User: A tyrosine on the target, the head-to-tail stopper, lines a hydrophobic pocket facing a loop of this 91-residue minibinder. How do the proteins meet?

Target: MSSRTISVPDIASESPLYEQSKKWLAENGIDENRVPLESVIVVTDESITYERIVLDENGVPVIGNGQYIQRESVTIPKLSAPETFGL

Starting binder: SLEEEIEKLIEIYSEASGISKEKADEIKKAVKKAVKEYLKAKKKAKSEEEKKKNIRRLYKSLTKIFYEKGKQPFPDEKILVLAAKIIKILQ

In silico complex, binder last:
């Protein structure tokens, strides 16, 4: 089994890969607006694991101890490989 | 006051992020306007769905003010904390 780690800053808004990264995430059902900038995405042969900000019932991020945004780890089936989008 | 609490949060964020006093004052003015609009809508809200919609609208307005050029994807934790704290103060 192999895994690949993608640093989110490397594919974010200032990256030349930004538009392709949005397409890749969308193909896998991932909302990039919930993926924290300072996080990593782990891609295996079968899965994608990423961090997602936790939202309350109003769609507002939950603050942990008033100091940081709460996150949750999510693992989903990989529907398309990042290499398909040049990542 | 609520306004003073919000301005203090923006000042703390601005100093920590190296934002100029002039830019911080522009942010404060924009946030004050967004908060005023939220408070008007809050007084008119008749249902829980309208209250949630007003909160979501305020959150979107605050994040738009804080993100340069309106870009939202891959949110920055510092900005999210600021926006969420402002909303919490107004609850």
């Amino acid at each position: 089994m192999s895994s690949r780690t993608i640093s989110v800053p490397d594919i974010a808004s200032e990256s030349p890969l930004y538009e392709q990264s949005k397409k890749w995430l969308a193909e896998n059902g991932i909302d990039e607006n919930r993926v924290p900038l300072e996080s990593v995405i782990v891609v295996t042969d079968e899965s994608i694991t990423y961090e997602r900000i936790v939202l309350d019932e109003n769609g507002v991020p939950v603050i942990g101890n008033g100091q940081y945004i709460q996150r949750e780890s999510v693992t989903i089936p990989k529907l398309s490989a990042p290499e398909t989008f040049g990542l | 006051s609520l306004e003073e609490e919000i301005e203090k949060l923006i000042e703390i964020y601005s100093e920590a992020s190296g934002i100029s006093k002039e830019k911080a004052d522009e942010i404060k003015k924009a946030v004050k306007k967004a908060v005023k609009e939220y408070l008007k809508a809050k007084k008119k809200a008749k249902s829980e769905e309208e209250k949630k919609k007003n909160i979501r609208r305020l959150y979107k307005s605050l994040t738009k003010i804080f993100y340069e050029k309106g870009k939202q994807p891959f949110p920055d934790e510092k900005i999210l904390v600021l926006a969420a704290k402002i909303i919490k103060i107004l609850q």

Advisor: Every structure and binding effect described here is computed rather than measured. That tyrosine is Y18, which surrounds binder F74 along with target residues such as V8, L25, V35 and L37. Binder helices 3 and 4 lie against a second target surface, running from I53 to R71.

User: Is the binder predicted to bind better with P75W+E77V+L80Y?

Advisor: No, far worse. Originally, binder P75 touches target N33 and makes a backbone hydrogen bond with L37. In helix 4, E77 forms a salt bridge with target R71, and L80 rests against target I53, P61 and I69. The variant cannot be placed reliably, so no single substitution can be blamed. The start remains the running best.

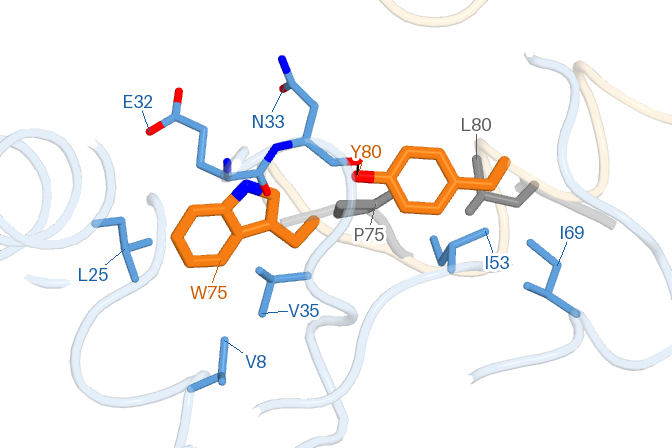
P75W and L80Y near target N33, V35, I53 and I69, with old side chains gray, new ones orange and target residues blue. In every panel, a dashed line is a polar contact in that particular model; the text goes by what most predictions agree on, which may be fewer bonds.

User: In which direction does P75A push binding?

Advisor: Upward, in the prediction, making this the running best. Alanine keeps the backbone hydrogen bond to target L37, adds one to V35 and touches I53. Unlike proline, it has a backbone NH to donate, which probably helps the loop pair with the target. The gain comes despite binder P73 losing contact with target E32, F74 losing its hydrogen bond to that residue, and L80 leaving target I53.

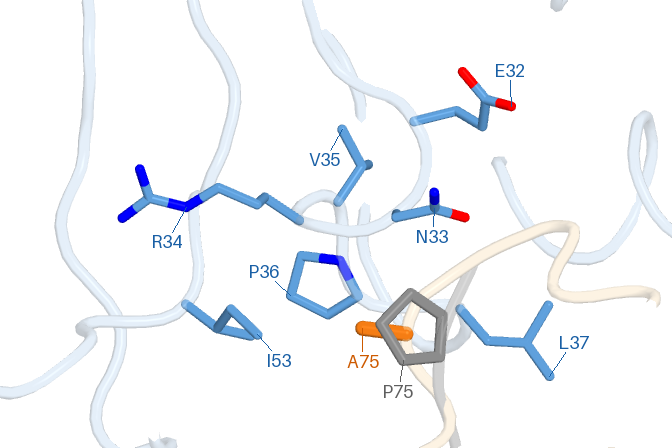
P75A beside target V35, L37 and I53.

User: Does L80E strengthen binding?

Advisor: No, predicted binding gets much weaker. The leucine lies against target P61 and I69. Glutamate keeps I69 and forms a salt bridge with target R71, but loses P61, and the binder sits differently. In this design, a charge may be hard to accommodate on that nonpolar patch.

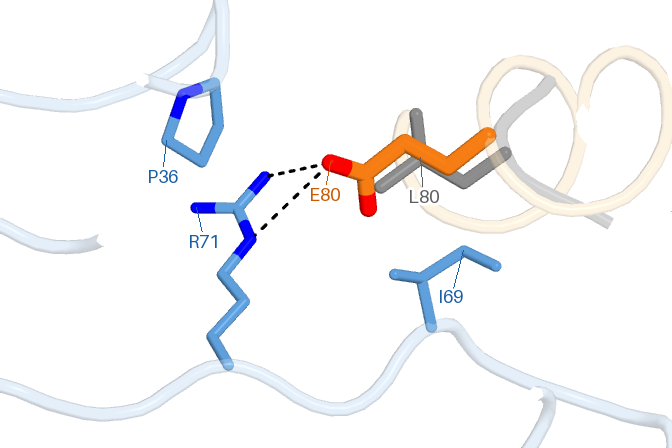
L80E near target P36, I69 and R71, with the old binder laid onto the new pose.

User: If the running best acquires E77S, which way would binding move?

Advisor: Sharply downward, the prediction says. Binder E77 lies along target Y68 and I69 and hydrogen bonds to the I69 backbone. Serine only grazes I69, apparently too short to do the same job. A new contact between binder D76 and target L37 does not compensate.

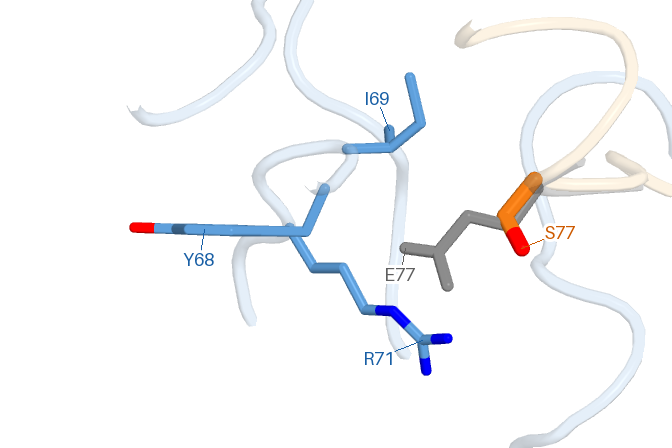
E77S near target Y68, I69 and R71.

User: Does L80I reduce the binder's hold on the target?

Advisor: Yes, the predicted hold is reduced. Isoleucine meets target P61 and I69 just as leucine does, but neighbouring binder V81 loses touch with I69. Branching closer to the backbone may disturb the local fit.

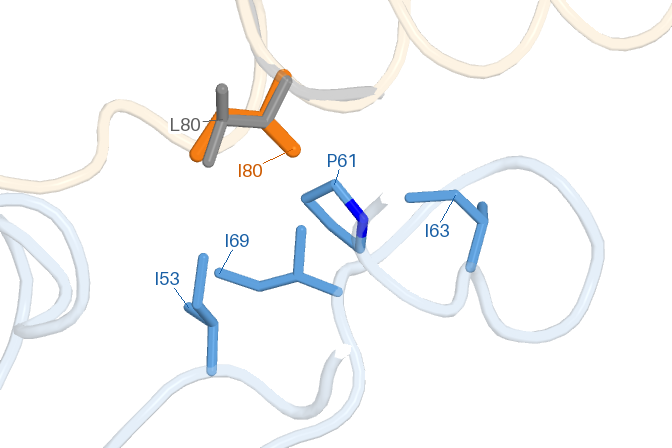
L80I among target I53, P61, I63 and I69.

User: Is K71G+L80E+V81L better, worse or a tie?

Advisor: Better, as modelled, and it becomes the running best. Binder V81 touches target Y68 and I69, while the longer leucine also reaches I63 and Q67. Binder E80 keeps target P61 and I69 and adds I53, presumably using its methylene groups. Loop position 71 has no steady contact before or after. Elsewhere, binder P73 gains a hydrogen bond to target N33, and E77 trades its target Y68 contact and I69 hydrogen bond for contact with P36.

Since L80E alone does so poorly, one or both companions probably change how it fits, but their contributions are not separated.

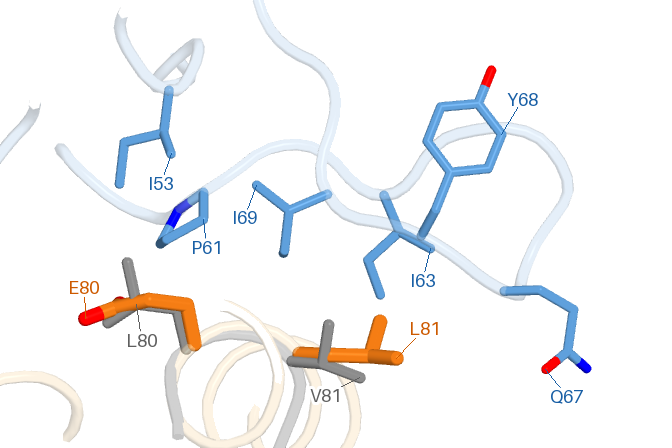
V81L and L80E against target I53, P61, I63, Q67, Y68 and I69.

User: Does the binder bind better with P73H?

Advisor: No, it is predicted to bind far worse. Binder P73 leans on target Y18, and its backbone hydrogen bonds with N33. Histidine leaves no dependable arrangement to inspect. Proline's rigid ring may be shaping the loop beside F74.

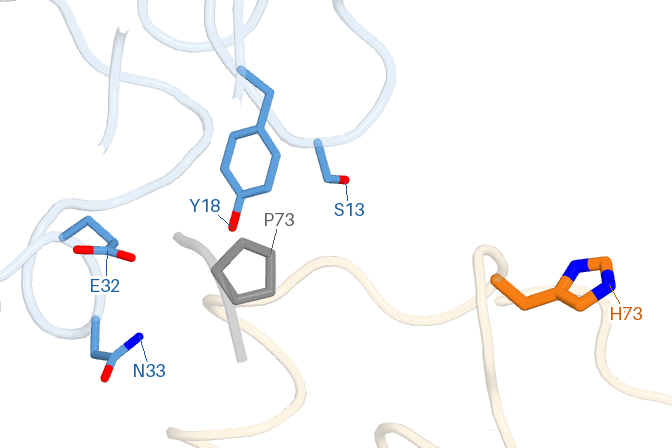
P73H near target Y18, E32 and N33, with the variant laid onto the earlier design's pose.

User: Which way does Q72D+P73H+K85R push binding?

Advisor: Steeply downward, by prediction. In the running best, Q72 and P73 both engage target N33, while K85 in helix 4 touches target I63. The variant's placement is uncertain. P73H is damaging enough alone, so this trial says little about the other substitutions.

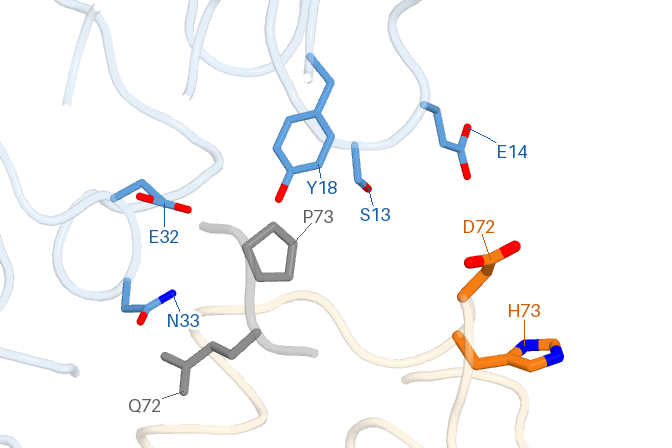
P73H and Q72D near target E14, Y18 and N33, with the variant laid onto the earlier design's pose.

User: Does Q72V+E77N+L81F strengthen binding?

Advisor: No, computed binding gets weaker. Binder V72 still touches target N33, but the backbone hydrogen bond is gone. Binder N77 bonds to the backbone of target Q67 and I69, while giving up the P36 contact and R71 salt bridge. Binder F81 keeps leucine's partners except target Y68. The lost charge pair is one plausible cause among several.

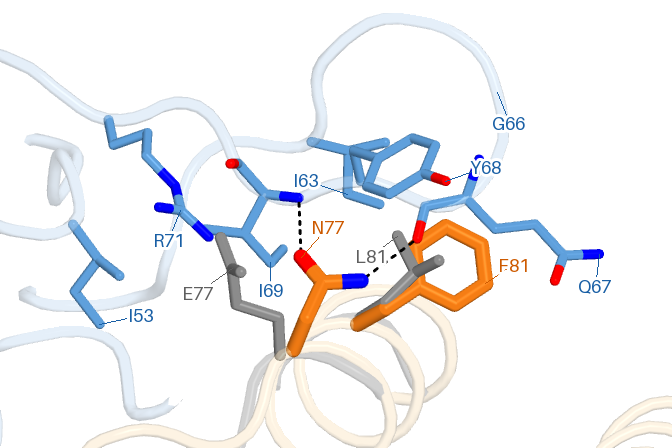
L81F and E77N near target I63, Q67, Y68, I69 and R71.

User: Suppose the running best acquires only Q72D. Where would binding go?

Advisor: It is expected to fall a long way. Binder Q72 rests against target N33 and hydrogen bonds to it through the backbone, whereas the aspartate variant finds no convincing position. Its negative charge may be unwelcome near acidic target residues such as E14, though that is an inference.

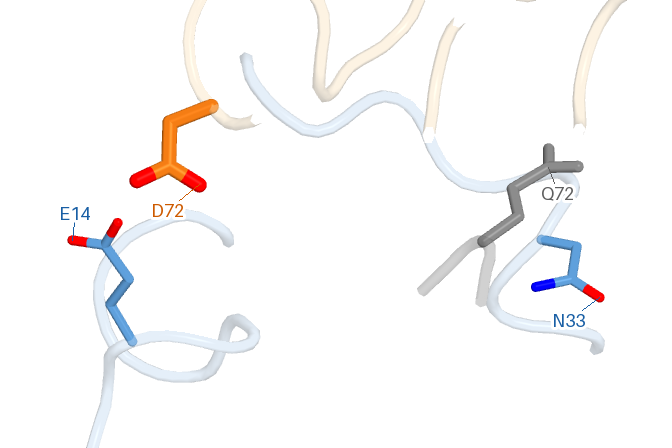
Q72D near target E14 and N33, with the variant laid onto the earlier design's pose.

User: Does E26K+Q72D+K88R loosen the hold?

Advisor: Yes, the modelled hold is greatly reduced, with no trustworthy placement. Neither E26 in binder helix 2 nor K88 in helix 4 contacts the target steadily beforehand. Q72D, next to target N33, could account for the drop by itself.

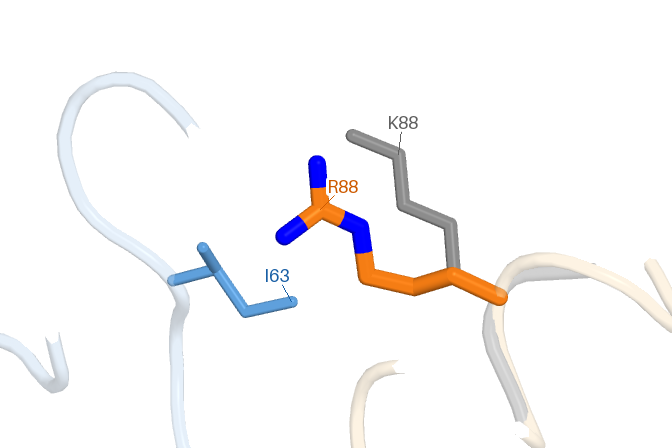
K88R near target I63, with the variant laid onto the earlier design's pose.

User: How would you tag Q72H+L81W+I87W: better, worse or tie?

Advisor: Worse, by a wide predicted margin. Binder H72 only brushes target N33, without the hydrogen bond. Binder W81 keeps target I63 and I69 and bonds to the Q67 backbone, but loses Y68. Binder W87 touches target V60, as isoleucine already does. The larger rings find no new partners, although the harm cannot be pinned on any one of them.

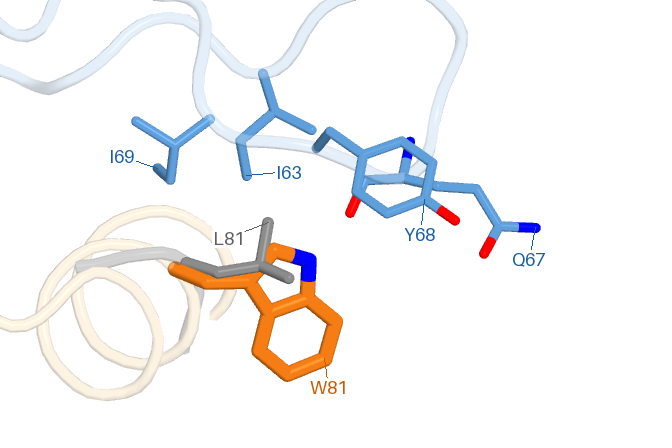
L81W beside target I63, Q67, Y68 and I69.

User: Does the binder bind better with Q72S?

Advisor: No, predicted binding is about the same, so glutamine stays. Serine gives up the contacts with target N33 and lightly touches A12 and L37. Those N33 contacts therefore look dispensable, suggesting that aspartate's problem here is its charge more than its shortness.

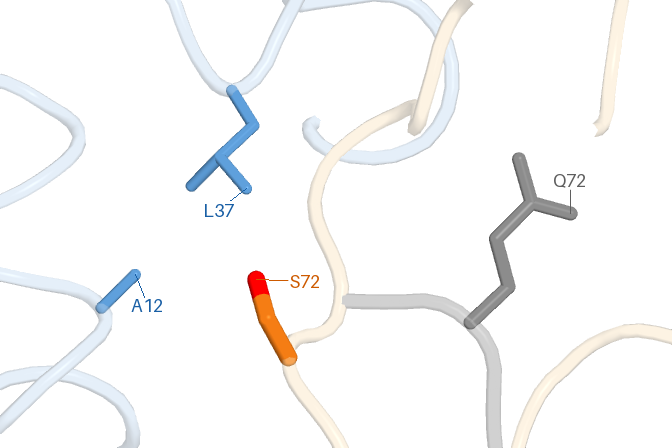
Q72S near target A12 and L37, with the old binder laid onto the new pose.

User: In which direction does A75V+E77D+I87Q move binding?

Advisor: Far downward, as computed. Binder V75 keeps the backbone hydrogen bonds and adds packing against target R34, V35 and P36. The shorter D77 retains the salt bridge to target R71 but loses P36 and I69, and Q87 puts a polar side chain against target V60. Binder Y59 gains target V60, while E80 loses target I53. Loop crowding or poorer helix packing could be responsible.

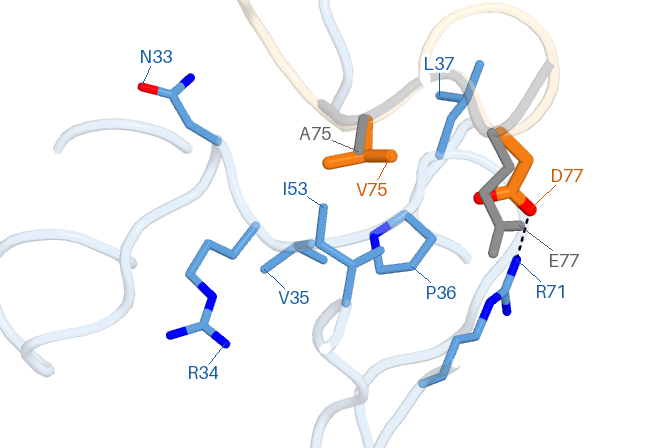
A75V and E77D near target V35, P36, L37, I53 and R71.

User: Does R56K+L81K+K85F strengthen binding?

Advisor: No, binding is predicted to weaken. In binder helix 3, R56 hydrogen bonds to the backbone of target E57 and N58, whereas lysine scarcely reaches N58. Binder K81 keeps target I69 and bonds to the Q67 backbone, but loses I63 and Y68. Binder F85 keeps target I63 and adds Q67. The losses at 56 or 81 plausibly outweigh the gains.

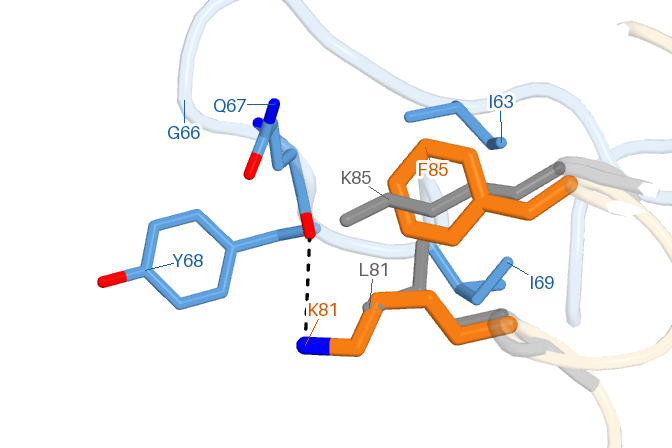
L81K and K85F near target I63, Q67, Y68 and I69.

User: If the running best acquires K28L, where would binding move?

Advisor: Probably nowhere, as the prediction stays flat. Position 28 in binder helix 2 makes no lasting target contact with either side chain, and the substitution is not carried forward.

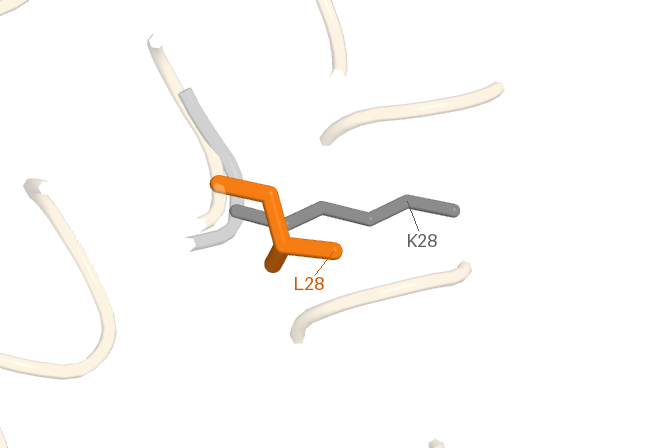
K28L, with no target residue close enough to be drawn.

User: Does A84I reduce the hold?

Advisor: Yes, the computed hold is reduced. A84 in binder helix 4 touches target I63, and isoleucine extends to V60 and P61 as well. Binder K52, Y59 and K88 also gain contacts. However, binder I55 leaves target N58, P73 loses a hydrogen bond to target N33, and E77 leaves target P36. The extra bulk may shift the binder at the expense of the wider fit.

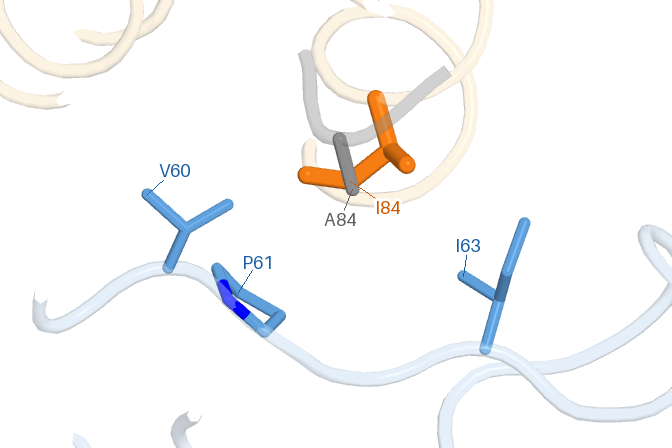
A84I against target V60, P61 and I63.

User: Which design is best overall?

Advisor: The one carrying K71G+P75A+L80E+V81L. It is predicted to bind better than the start, and its interface is modelled with confidence.

Final binder: SLEEEIEKLIEIYSEASGISKEKADEIKKAVKKAVKEYLKAKKKAKSEEEKKKNIRRLYKSLTKIFYEKGGQPFADEKIELLAAKIIKILQ

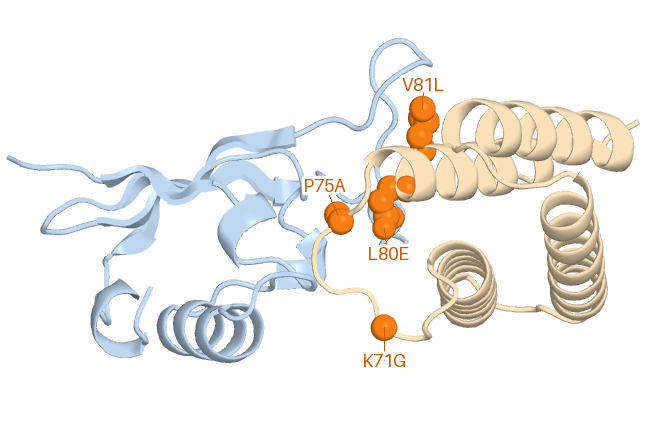
The whole final complex, with the target pale blue, the binder pale orange and side chains that differ from the start as orange spheres.

User: What does this target want from a binder?

Advisor: In the binder's loop, the predictions favor proline at 73 beside target Y18, and alanine at 75, whose backbone pairs with target V35 and L37. Between them, F74 fills the hydrophobic pocket, though no trial tests a replacement. Position 72 accepts glutamine or serine.

In helix 4, they favor glutamate at 77, long enough to lie along target I69 and reach R71, and leucine at 81, spanning target I63 and Q67 to I69. A small alanine suits 84. Glutamate at 80 is favored only in company with G71 and L81. Binder I87 covers target V60, and R56 bonds to the target backbone at E57 and N58, although these positions, like 81, are changed only in combinations.

The predictions argue against aspartate at 72, histidine at 73, shorter side chains at 77 and isoleucine at 80 or 84. They favor keeping the loop and helix seated together over adding bulk for more local contact.